The target is the RNA-binding protein Hfq from Bacillus: MRITRQNSQDEYYEQLKQKKENVIIIFKNGFRISGQVIGIDRFTVLLMVNGKQQLIYKNAISTLTTY

The starting antibody Fv, numbered sequentially along each chain, is: VH: QVQLVQSGAEVKKPGSSVKVSCKASGGTFRIHYAGWVRQAPGQGLEWVGSVLPIEDLTNYARKFQGRVTITADKSSNIAYMELTSLRFEDTAVYYCARELFNPKSPKDYGPGATLEVWGQGTTVTVSS VL: QSALTQPPSASGSPGQSVTISCTGTYNDIGGNDYVSWYQQHAGKVPKLMIFEVSKRPSGVPDRFSGSKSGNTASLTVSGLQAEDEADYYCSSFDLSTLHLVFGGGTKLTVL

The predicted pose of the binder on its target:
Amino acid sequence: MRITRQNSQDEYYEQLKQKKENVIIIFKNGFRISGQVIGIDRFTVLLMVNGKQQLIYKNAISTLTTY
Amino acid sequence: QVQLVQSGAEVKKPGSSVKVSCKASGGTFRIHYAGWVRQAPGQGLEWVGSVLPIEDLTNYARKFQGRVTITADKSSNIAYMELTSLRFEDTAVYYCARELFNPKSPKDYGPGATLEVWGQGTTVTVSS
Amino acid sequence: QSALTQPPSASGSPGQSVTISCTGTYNDIGGNDYVSWYQQHAGKVPKLMIFEVSKRPSGVPDRFSGSKSGNTASLTVSGLQAEDEADYYCSSFDLSTLHLVFGGGTKLTVL
């Protein structure tokens, strides 16, 4: 449970969504995906990858970064 | 254009160690797997291992587990492979390679599955 | 022993087509699309020719093509030219070990 708008994680995800830049998600097993953030909820990130939506659970993510 | 330049040839005694370097220019290893592949004389290509520098995430072929250490220095764009307890059969050309990974191309990427840019190779000779 | 099986040699005459096979299992060939092909001329470094089964890097001519069916990947070289004489290696990512694996190589001779 996050303390409401004091959590910079929520702001970071929202900025990524607004920028429409590709992000790089590095999974804990070393696989990676590149795409645009189009949705965020408490447990997931919704990514647009080459015209298709992919739902990613945050607990699978090791690193999320921009290029 | 990314180019990879490796350190020079080495002649080593059995039981010693070798550390090969691989310097990237025109690009980095930060978000790209750096892979190491060797080729013994007259033989095929053999994967040794890889590192993803941003995660310090390594993967080693079972054959080399316990004898190989692969590292990267992100700030200097150099990858390293160190092989210890050298044997005569470790005589080979050792290649570094940078994976094909384009973060501006949206898709799934496996962990170092495609080796796009190759260094010139480093000959390591293990001889008594 | 290579994890992926290739014929040790293949040959063709100029202008013909040659297909090189690369056979593995579901875990390395059948179940994923991380199949690559490398060309290596004698005394030279390997060069990426095909990735993701059938894609060509910039600068690789379209007479090099790749495909797969079941647990077998194939490299086809059409319009065979003398400079195509080289060793060819397939590779794939083994999903069970998370290791990159290579085939044993195929020496292509242009007659």
């Amino acid at each position: 449970m996050r303390i409401t708008r004091q959590n910079s994680q929520d702001e970071y995800y929202e900025q990524l969504k607004q920028k429409k830049e590709n992000v790089i998600i590095i999974f804990k097993n070393g696989f990676r995906i590149s795409g645009q953030v189009i949705g965020i909820d408490r447990f997931t990130v919704l990514l647009m990858v080459n015209g298709k939506q992919q739902l990613i659970y945050k607990n699978a993510i090791s690193t999320l970064t921009t290029y | 254009q990314v180019q990879l330049v490796q350190s020079g040839a080495e002649v080593k005694k059995p039981g010693s160690s070798v550390k090969v370097s691989c310097k990237a220019s025109g690009g980095t290893f930060r978000i790209h797997y750096a892979g190491w592949v060797r080729q013994a004389p007259g033989q095929g290509l053999e994967w040794v291992g890889s590192v993803l520098p941003i995660e310090d995430l390594t993967n080693y072929a079972r054959k080399f587990q316990g004898r190989v250490t692969i590292t990267a220095d992100k700030s200097s764009n150099i990858a390293y492979m160190e092989l210890t307890s050298l044997r005569f059969e470790d005589t080979a050309v050792y290649y570094c390679a940078r994976e094909l990974f384009n973060p501006k191309s949206p898709k799934d990427y496996g962990p170092g599955a495609t080796l796009e840019v190759w260094g010139q190779g480093t000959t390591v000779t293990v001889s008594s | 022993q290579s994890a992926l099986t290739q014929p040790p040699s293949a040959s063709g005459s100029p202008g013909q087509s040659v297909t090189i096979s690369c056979t593995g299992t579901y875990n390395d060939i059948g179940g994923n699309d991380y199949v690559s092909w490398y060309q290596q001329h004698a005394g030279k470094v390997p060069k990426l020719m095909i990735f993701e089964v059938s894609k060509r890097p910039s600068g690789v001519p379209d007479r090099f093509s790749g495909s797969k069916s079941g647990n077998t990947a194939s490299l086809t070289v059409s319009g065979l030219q003398a400079e195509d004489e080289a060793d060819y290696y397939c590779s794939s990512f083994d999903l069970s070990t998370l290791h990159l694996v290579f085939g044993g190589g195929t020496k292509l001779t242009v007659l």

All structures and binding effects here are computed estimates that only experiments could confirm.

## Step 1: CDR-H2 and H3

VH Leu52 rests on target Ile26, and VH Leu57 grazes the surface. VH Pro103 touches target Ile24, Ser34 and Tyr67, while the VH Gly110 backbone hydrogen-bonds to target Arg32. Would you expect VH L52V, L57S, P103Q and G110N to destabilise the complex?

Result: Yes, likely severely. No reliable binding arrangement emerges, leaving the cause open.

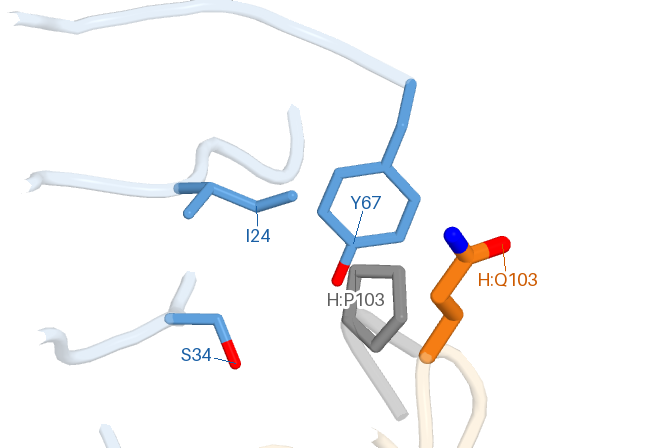
VH P103Q (old side chain gray, new orange) near target Ile24, Ser34 and Tyr67 (blue). These views use one predicted model apiece and draw its polar contacts as dashes; the text counts only contacts that most of the models share.

## Step 2: Size and charge

VH Glu99 forms a salt bridge with target Arg32. Could VH E99A, with L52W and L57V at the same two leucines, boost binding?

Result: No, predicted binding falls sharply. Again the binder cannot be placed confidently, though alanine could not keep the salt bridge.

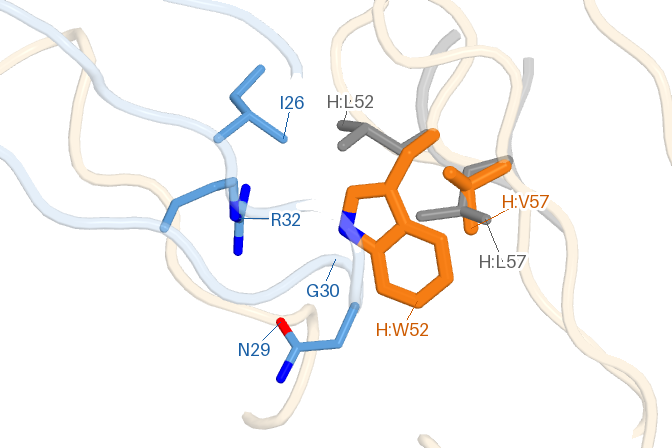
VH L52W and L57V, overlaid on the earlier pose, near target Ile26 and Gly30.

## Step 3: Four VH contacts

VH Glu55 touches target Ile26 and hydrogen-bonds to Ser62 and Thr63. VH Lys104, Pro106 and Tyr109 meet target Tyr67, Val49 and Arg32, respectively. Would a variant with VH E55I, K104G, P106D and Y109G beat the parent, our best design so far?

Result: Probably not; they would be about even. VH Ile55 lies against target Ile26 and Thr63. VH Gly109 keeps a backbone hydrogen bond to target Arg32, which requires no side chain.

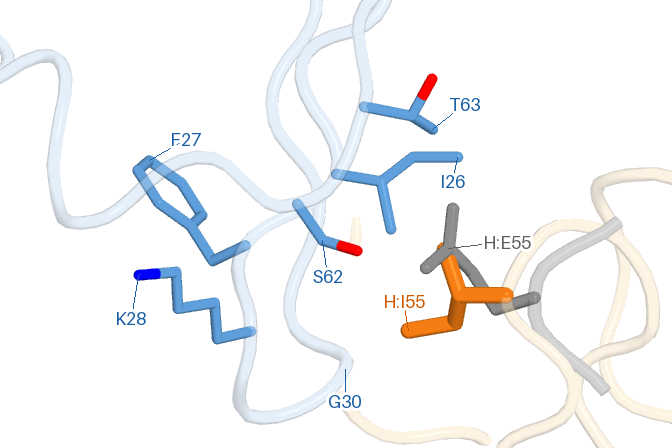
VH E55I near target Ile26, Ser62 and Thr63.

## Step 4: A CDR-H3 pair

VH Asp108 lies against target Ile33, and VH Gly110 bonds to target Arg32. Would you expect VH D108V and G110P to destabilise the complex?

Result: No, it is likely stabilised, and this becomes the parent. Both contacts persist, and VH Pro110 also meets target Phe31. Valine plausibly suits this hydrophobic patch, and proline may stiffen the loop.

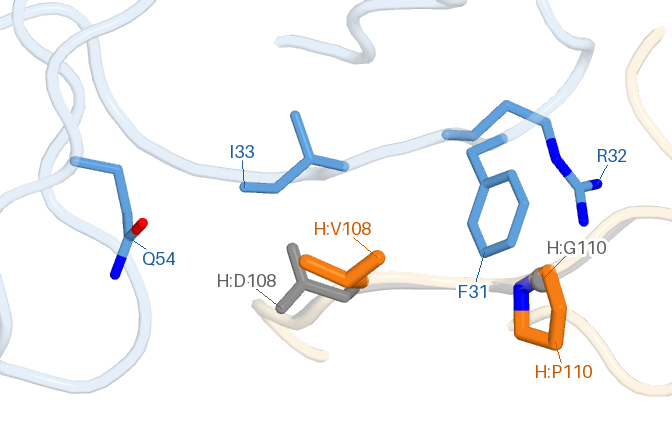
VH D108V and G110P near target Phe31, Arg32 and Ile33.

## Step 5: Two arginines

VH Tyr33 leans on target Arg32 and hydrogen-bonds to the Gly30 backbone. VH Lys107 pairs backbones with target Ser34. Could VH Y33R and K107R strengthen binding?

Result: No, they likely weaken it greatly. Both bonds survive, but VH Arg33 sits near target Arg32, suggesting charge repulsion.

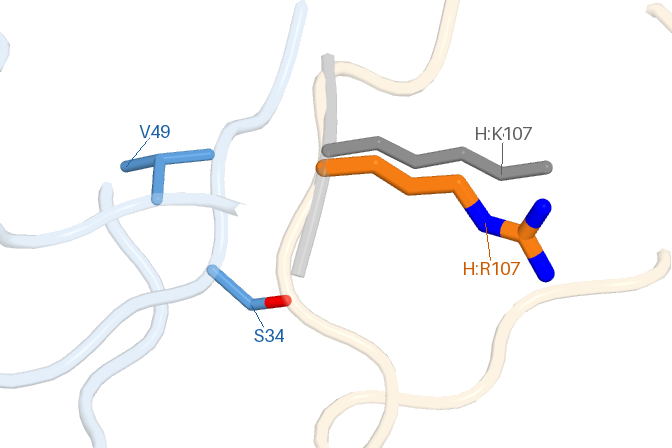
VH K107R near target Ser34 and Val49.

## Step 6: Prolines to glycines

VH Pro106 covers target Val49 and Asn50, and VH Pro111 covers target Gly30 and Phe31. Would VH P106G and P111G, with E55I and K107R again, outdo the parent?

Result: Probably not; they would fall short. Both glycines barely reach Hfq, and VH Arg107 lacks the bond to target Ser34. A looser CDR-H3 may be responsible.

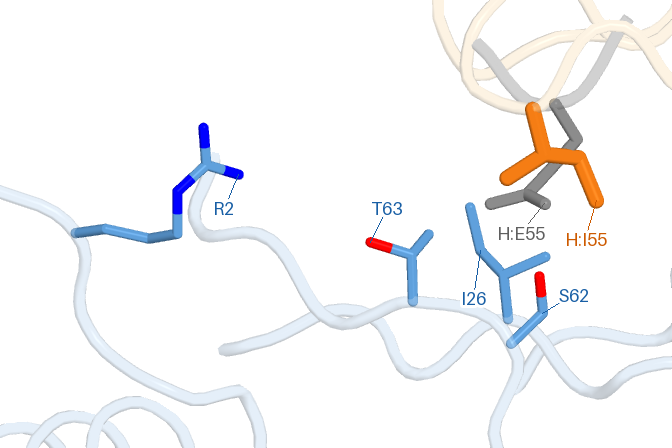
VH E55I beside target Ile26, Ser62 and Thr63.

## Step 7: Two tyrosines

VH Tyr33 and Tyr109 both engage target Arg32. Should VH Y33V and Y109L destabilise the complex?

Result: Yes, it is likely destabilised. VH Leu109 keeps its backbone bond, but VH Val33 loses the bond to target Gly30 and scarcely reaches Arg32, a plausible cause.

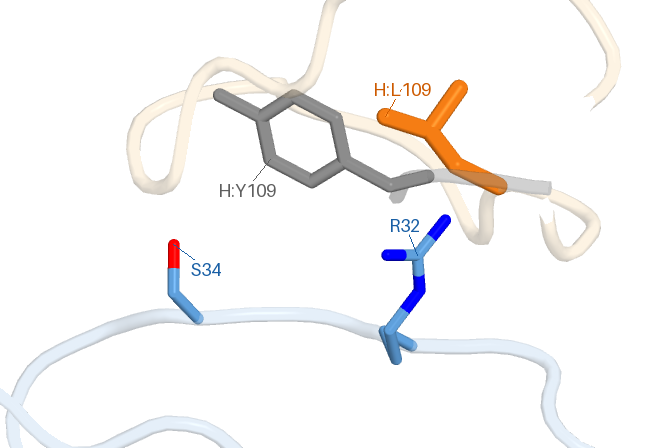
VH Y109L near target Arg32 and Ser34.

## Step 8: Across three loops

VH Leu57 and Ser105 skim Hfq, VH Pro106 meets target Val49 and Asn50, and VL Phe93 meets target Phe31. Could VH L57V, S105G and P106L with VL F93Y boost binding?

Result: No, a large drop is predicted. The packing persists, and although VH Lys107 loses its backbone bond, the contacts hardly explain so steep a fall.

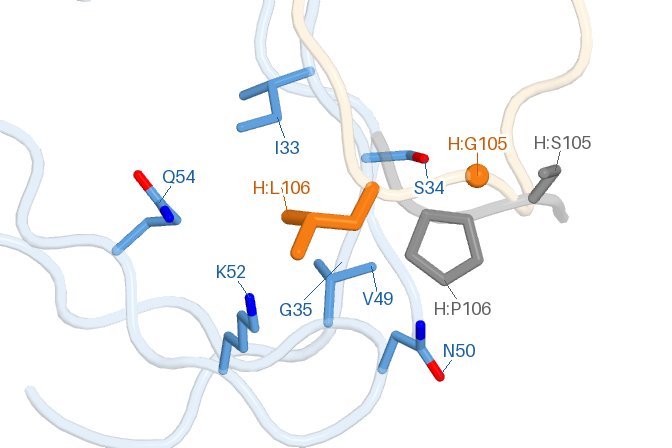
VH P106L and S105G near target Ser34, Val49 and Asn50.

## Step 9: Two acids and a glycine

VH Glu99 pairs with target Arg32, VH Pro106 covers target Val49 and Asn50, and VL Ser96 has no lasting contact. If we built VH E99D and P106G with VL S96E, would it beat the parent?

Result: Most likely, yes, and all three carry forward. VH Asp99 keeps the salt bridge, VH Gly106 only brushes Hfq, and VL Glu96 stays unengaged. New hydrogen bonds from VH Arg30 and Glu55 to the target backbone suggest a subtle repositioning.

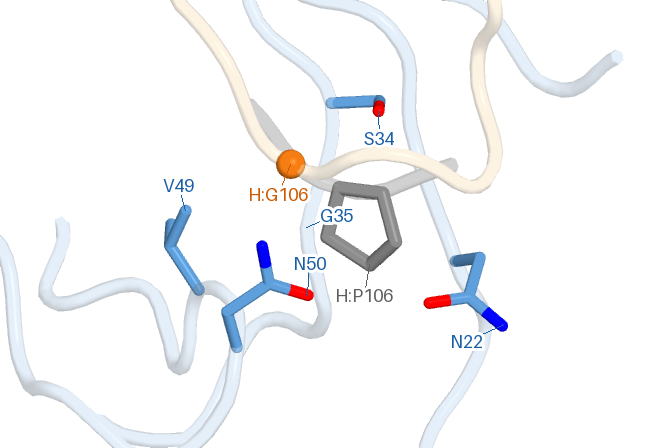
VH P106G near target Val49 and Asn50.

## Step 10: CDR-H1, H3 and L1

VH Ile31 and Pro103 touch target Ile24, VH Tyr109 pairs with target Arg32, and VL Tyr34 meets target Phe31. Would you expect VH I31W, P103M and Y109D with VL Y34F to destabilise the complex?

Result: Yes, likely by a wide margin. Crowding near target Ile24 is conceivable, but there is no dependable structure to check.

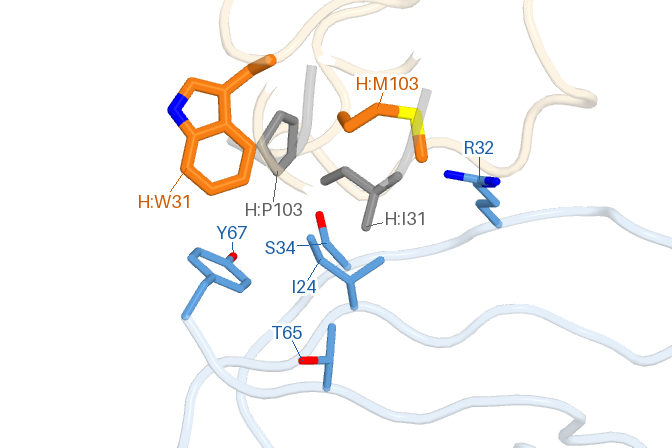
VH P103M and I31W near target Ile24 and Tyr67.

## Step 11: Beside two asparagines

The VH Ser105 backbone bonds to target Asn50, and VL Leu98 grazes target Asn29 and Phe31. Could VH S105A and VL L98R improve binding?

Result: No, it likely stays level, and the parent remains. VL Arg98 settles against target Asn29 while VH Ala105 loses the bond, perhaps an even trade.

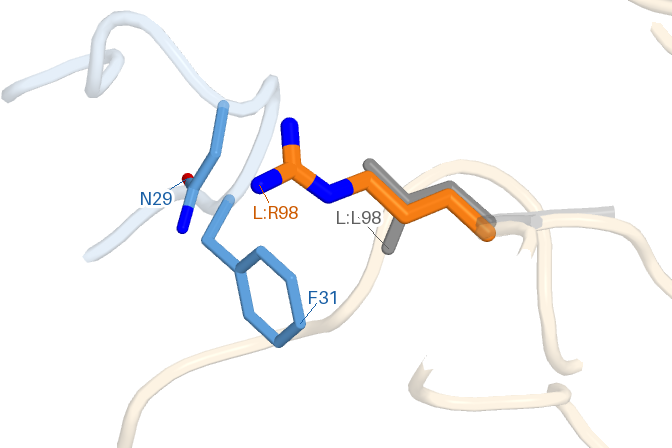
VL L98R near target Asn29 and Phe31.

## Step 12: Aromatic exchanges

VH Leu52, VH Tyr109 and VL Tyr34 contact target Ile26, Arg32 and Phe31, respectively. Would VH L52W and Y109L with VL Y34F bind better than the parent?

Result: Probably not; predicted binding falls far short. VH Trp52 reaches target Thr63, VH Glu55 loses several contacts, and VL Phe34 disengages. The bulky tryptophan may displace its neighbour.

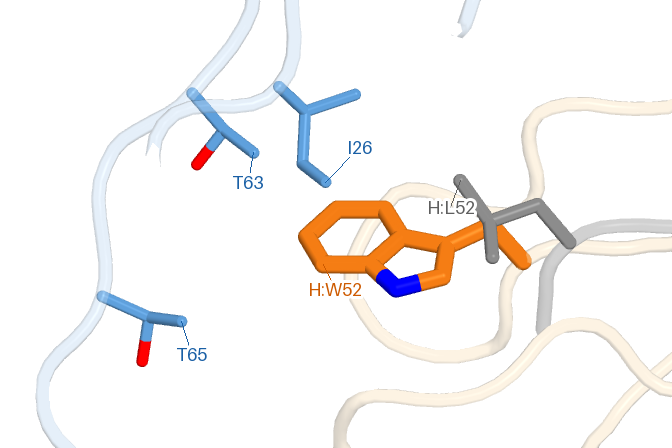
VH L52W near target Ile26, Thr63 and Thr65.

## Step 13: Along CDR-H3

VH Asp99 pairs with target Arg32, VH Ser105 and Gly106 lie by target Asn50, and VH Pro111 covers target Gly30 and Phe31. Should VH D99E, S105M, G106A and P111V destabilise the complex?

Result: Yes, likely a great deal. The salt bridge holds and VH Ala106 and Val111 make contacts, but VH Met105 disengages and CDR-H1 loses hydrogen bonds. The loops may fit less well together.

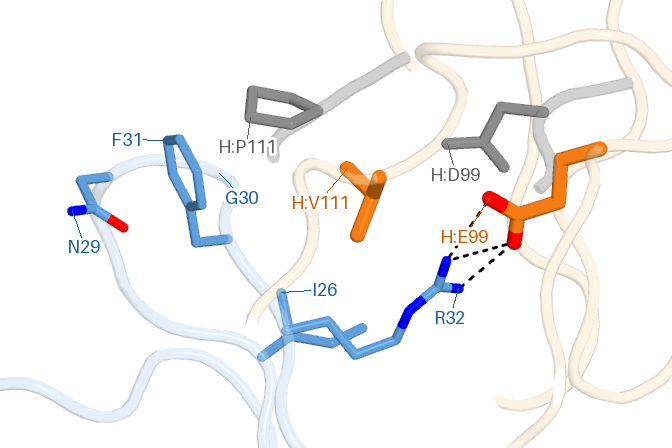
VH P111V and D99E near target Gly30, Phe31 and Arg32.

## Step 14: CDR-H1, H2 and L3

VH Glu55 touches target Ile26 and bonds to Ser62 and Thr63, while VH His32, VH Leu57 and VL Leu98 make only glancing contact. Could VH H32Y, E55I and L57K with VL L98R boost binding?

Result: Yes, binding is predicted to rise, giving a new parent. VH Ile55 rests on target Ile26 and Thr63, and VL Arg98 bonds to the target Lys28 backbone. VH Tyr32 and Lys57 make little or no contact. VH Gly106 and Val108 newly reach target Gln54 and Phe27. Since VH E55I and VL L98R appeared earlier without gains, the benefit may depend on the combination.

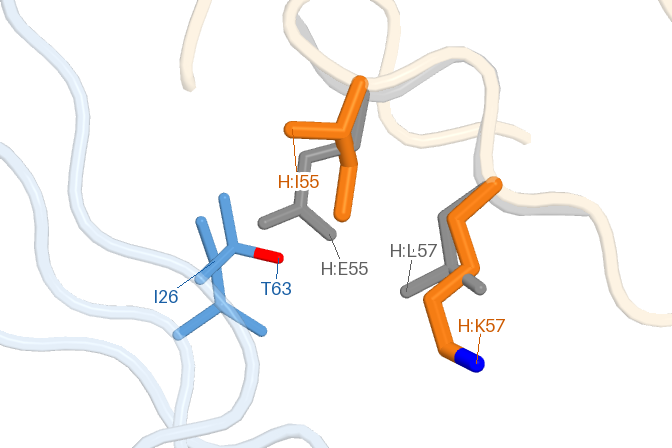
VH E55I and L57K near target Ile26 and Thr63, with the old binder overlaid on the new pose.

## Step 15: Smaller side chains

VH Lys104 and Ser105 skim target Val49 and Asn50, and VH Tyr109 pairs backbones with target Arg32. Would VH K104G, S105A and Y109G beat the parent?

Result: Probably not; they would fall short. Their own contacts change little, but VH Val108 leaves target Phe27. Both glycines were tolerated in step 3, so any cost of flexibility presumably depends on context.

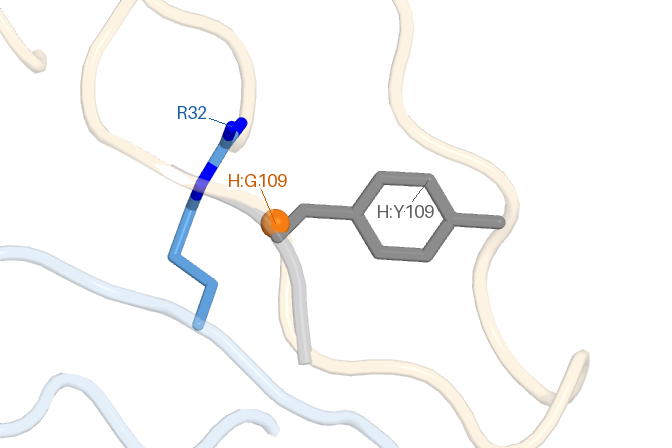
VH Y109G near target Arg32.

## Step 16: Returning to CDR-H2 and H3

VH Ile54 touches target Thr65 and Tyr67. VH Phe101, Tyr109 and Pro110 all engage target Arg32, with the proline also on Phe31. Would you expect VH I54Q, F101L, Y109F and P110S to destabilise the complex?

Result: Yes, likely severely. VH Leu101 keeps its contacts, VH Gln54 shifts to target Ile26 and Thr63, and the backbone pairing passes to VH Ser110, suggesting that the loop slips.

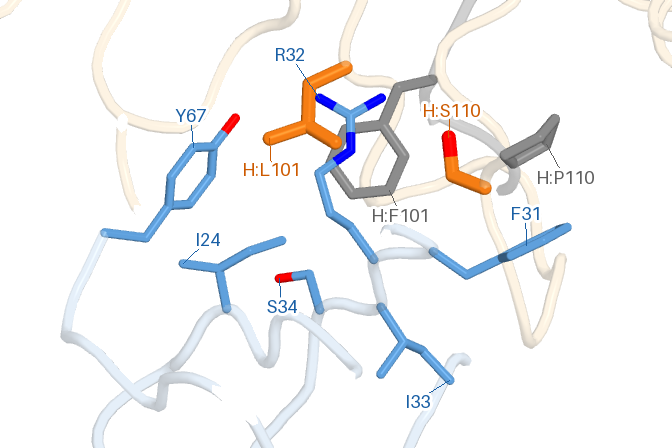
VH F101L and P110S near target Ile24, Phe31 and Arg32.

## Step 17: One on each chain

VH Tyr33 leans on target Arg32, and VL Arg98 bonds to target Lys28. Could VH Y33R and VL R98W tighten binding?

Result: No, they likely weaken it greatly. VL Trp98 meets target Asn29 and Phe31 but loses the bond, and VH Arg33 again probably repels target Arg32.

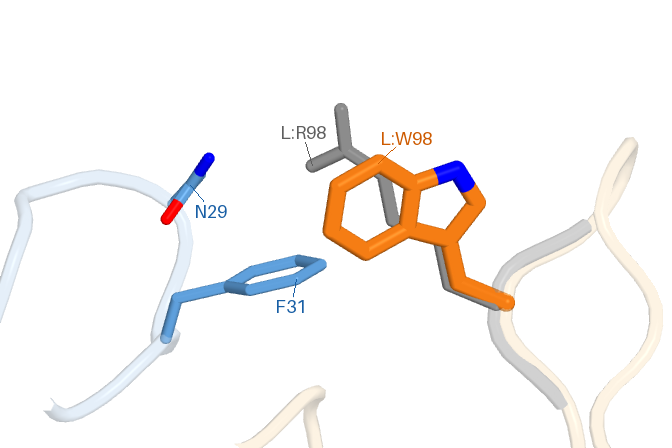
VL R98W near target Asn29 and Phe31, with the old binder overlaid on the new pose.

## What Hfq asks of a binder

The best design comes from step 14 and is predicted to bind far better than the start. It carries VH H32Y, E55I, L57K, E99D, P106G, D108V and G110P, with VL S96E and L98R: VH: QVQLVQSGAEVKKPGSSVKVSCKASGGTFRIYYAGWVRQAPGQGLEWVGSVLPIIDKTNYARKFQGRVTITADKSSNIAYMELTSLRFEDTAVYYCARDLFNPKSGKVYPPGATLEVWGQGTTVTVSS VL: QSALTQPPSASGSPGQSVTISCTGTYNDIGGNDYVSWYQQHAGKVPKLMIFEVSKRPSGVPDRFSGSKSGNTASLTVSGLQAEDEADYYCSSFDLETRHLVFGGGTKLTVL

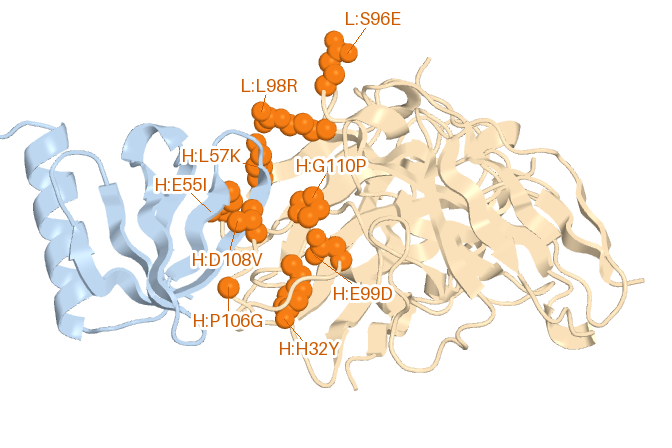
The final complex, with the target pale blue, the binder pale orange and substituted side chains as orange spheres.

The predictions favor surrounding target Arg32 with an acid at VH 99, aromatic rings at VH 33 and 101, and backbone hydrogen bonds from CDR-H3. They also favor nonpolar cover: VH Val108, Pro110 and Pro111 with VL Tyr34 and Phe93 around target Phe31, and VH Leu52 and Ile55 on target Ile26. Arginine at VL 98 can reach the target backbone.

They disfavor positive charge or a short side chain at VH 33, tryptophan at VH 52, and replacing the prolines at VH 103, 110 and 111. Because substitutions always came in groups, each single-position preference remains an inference.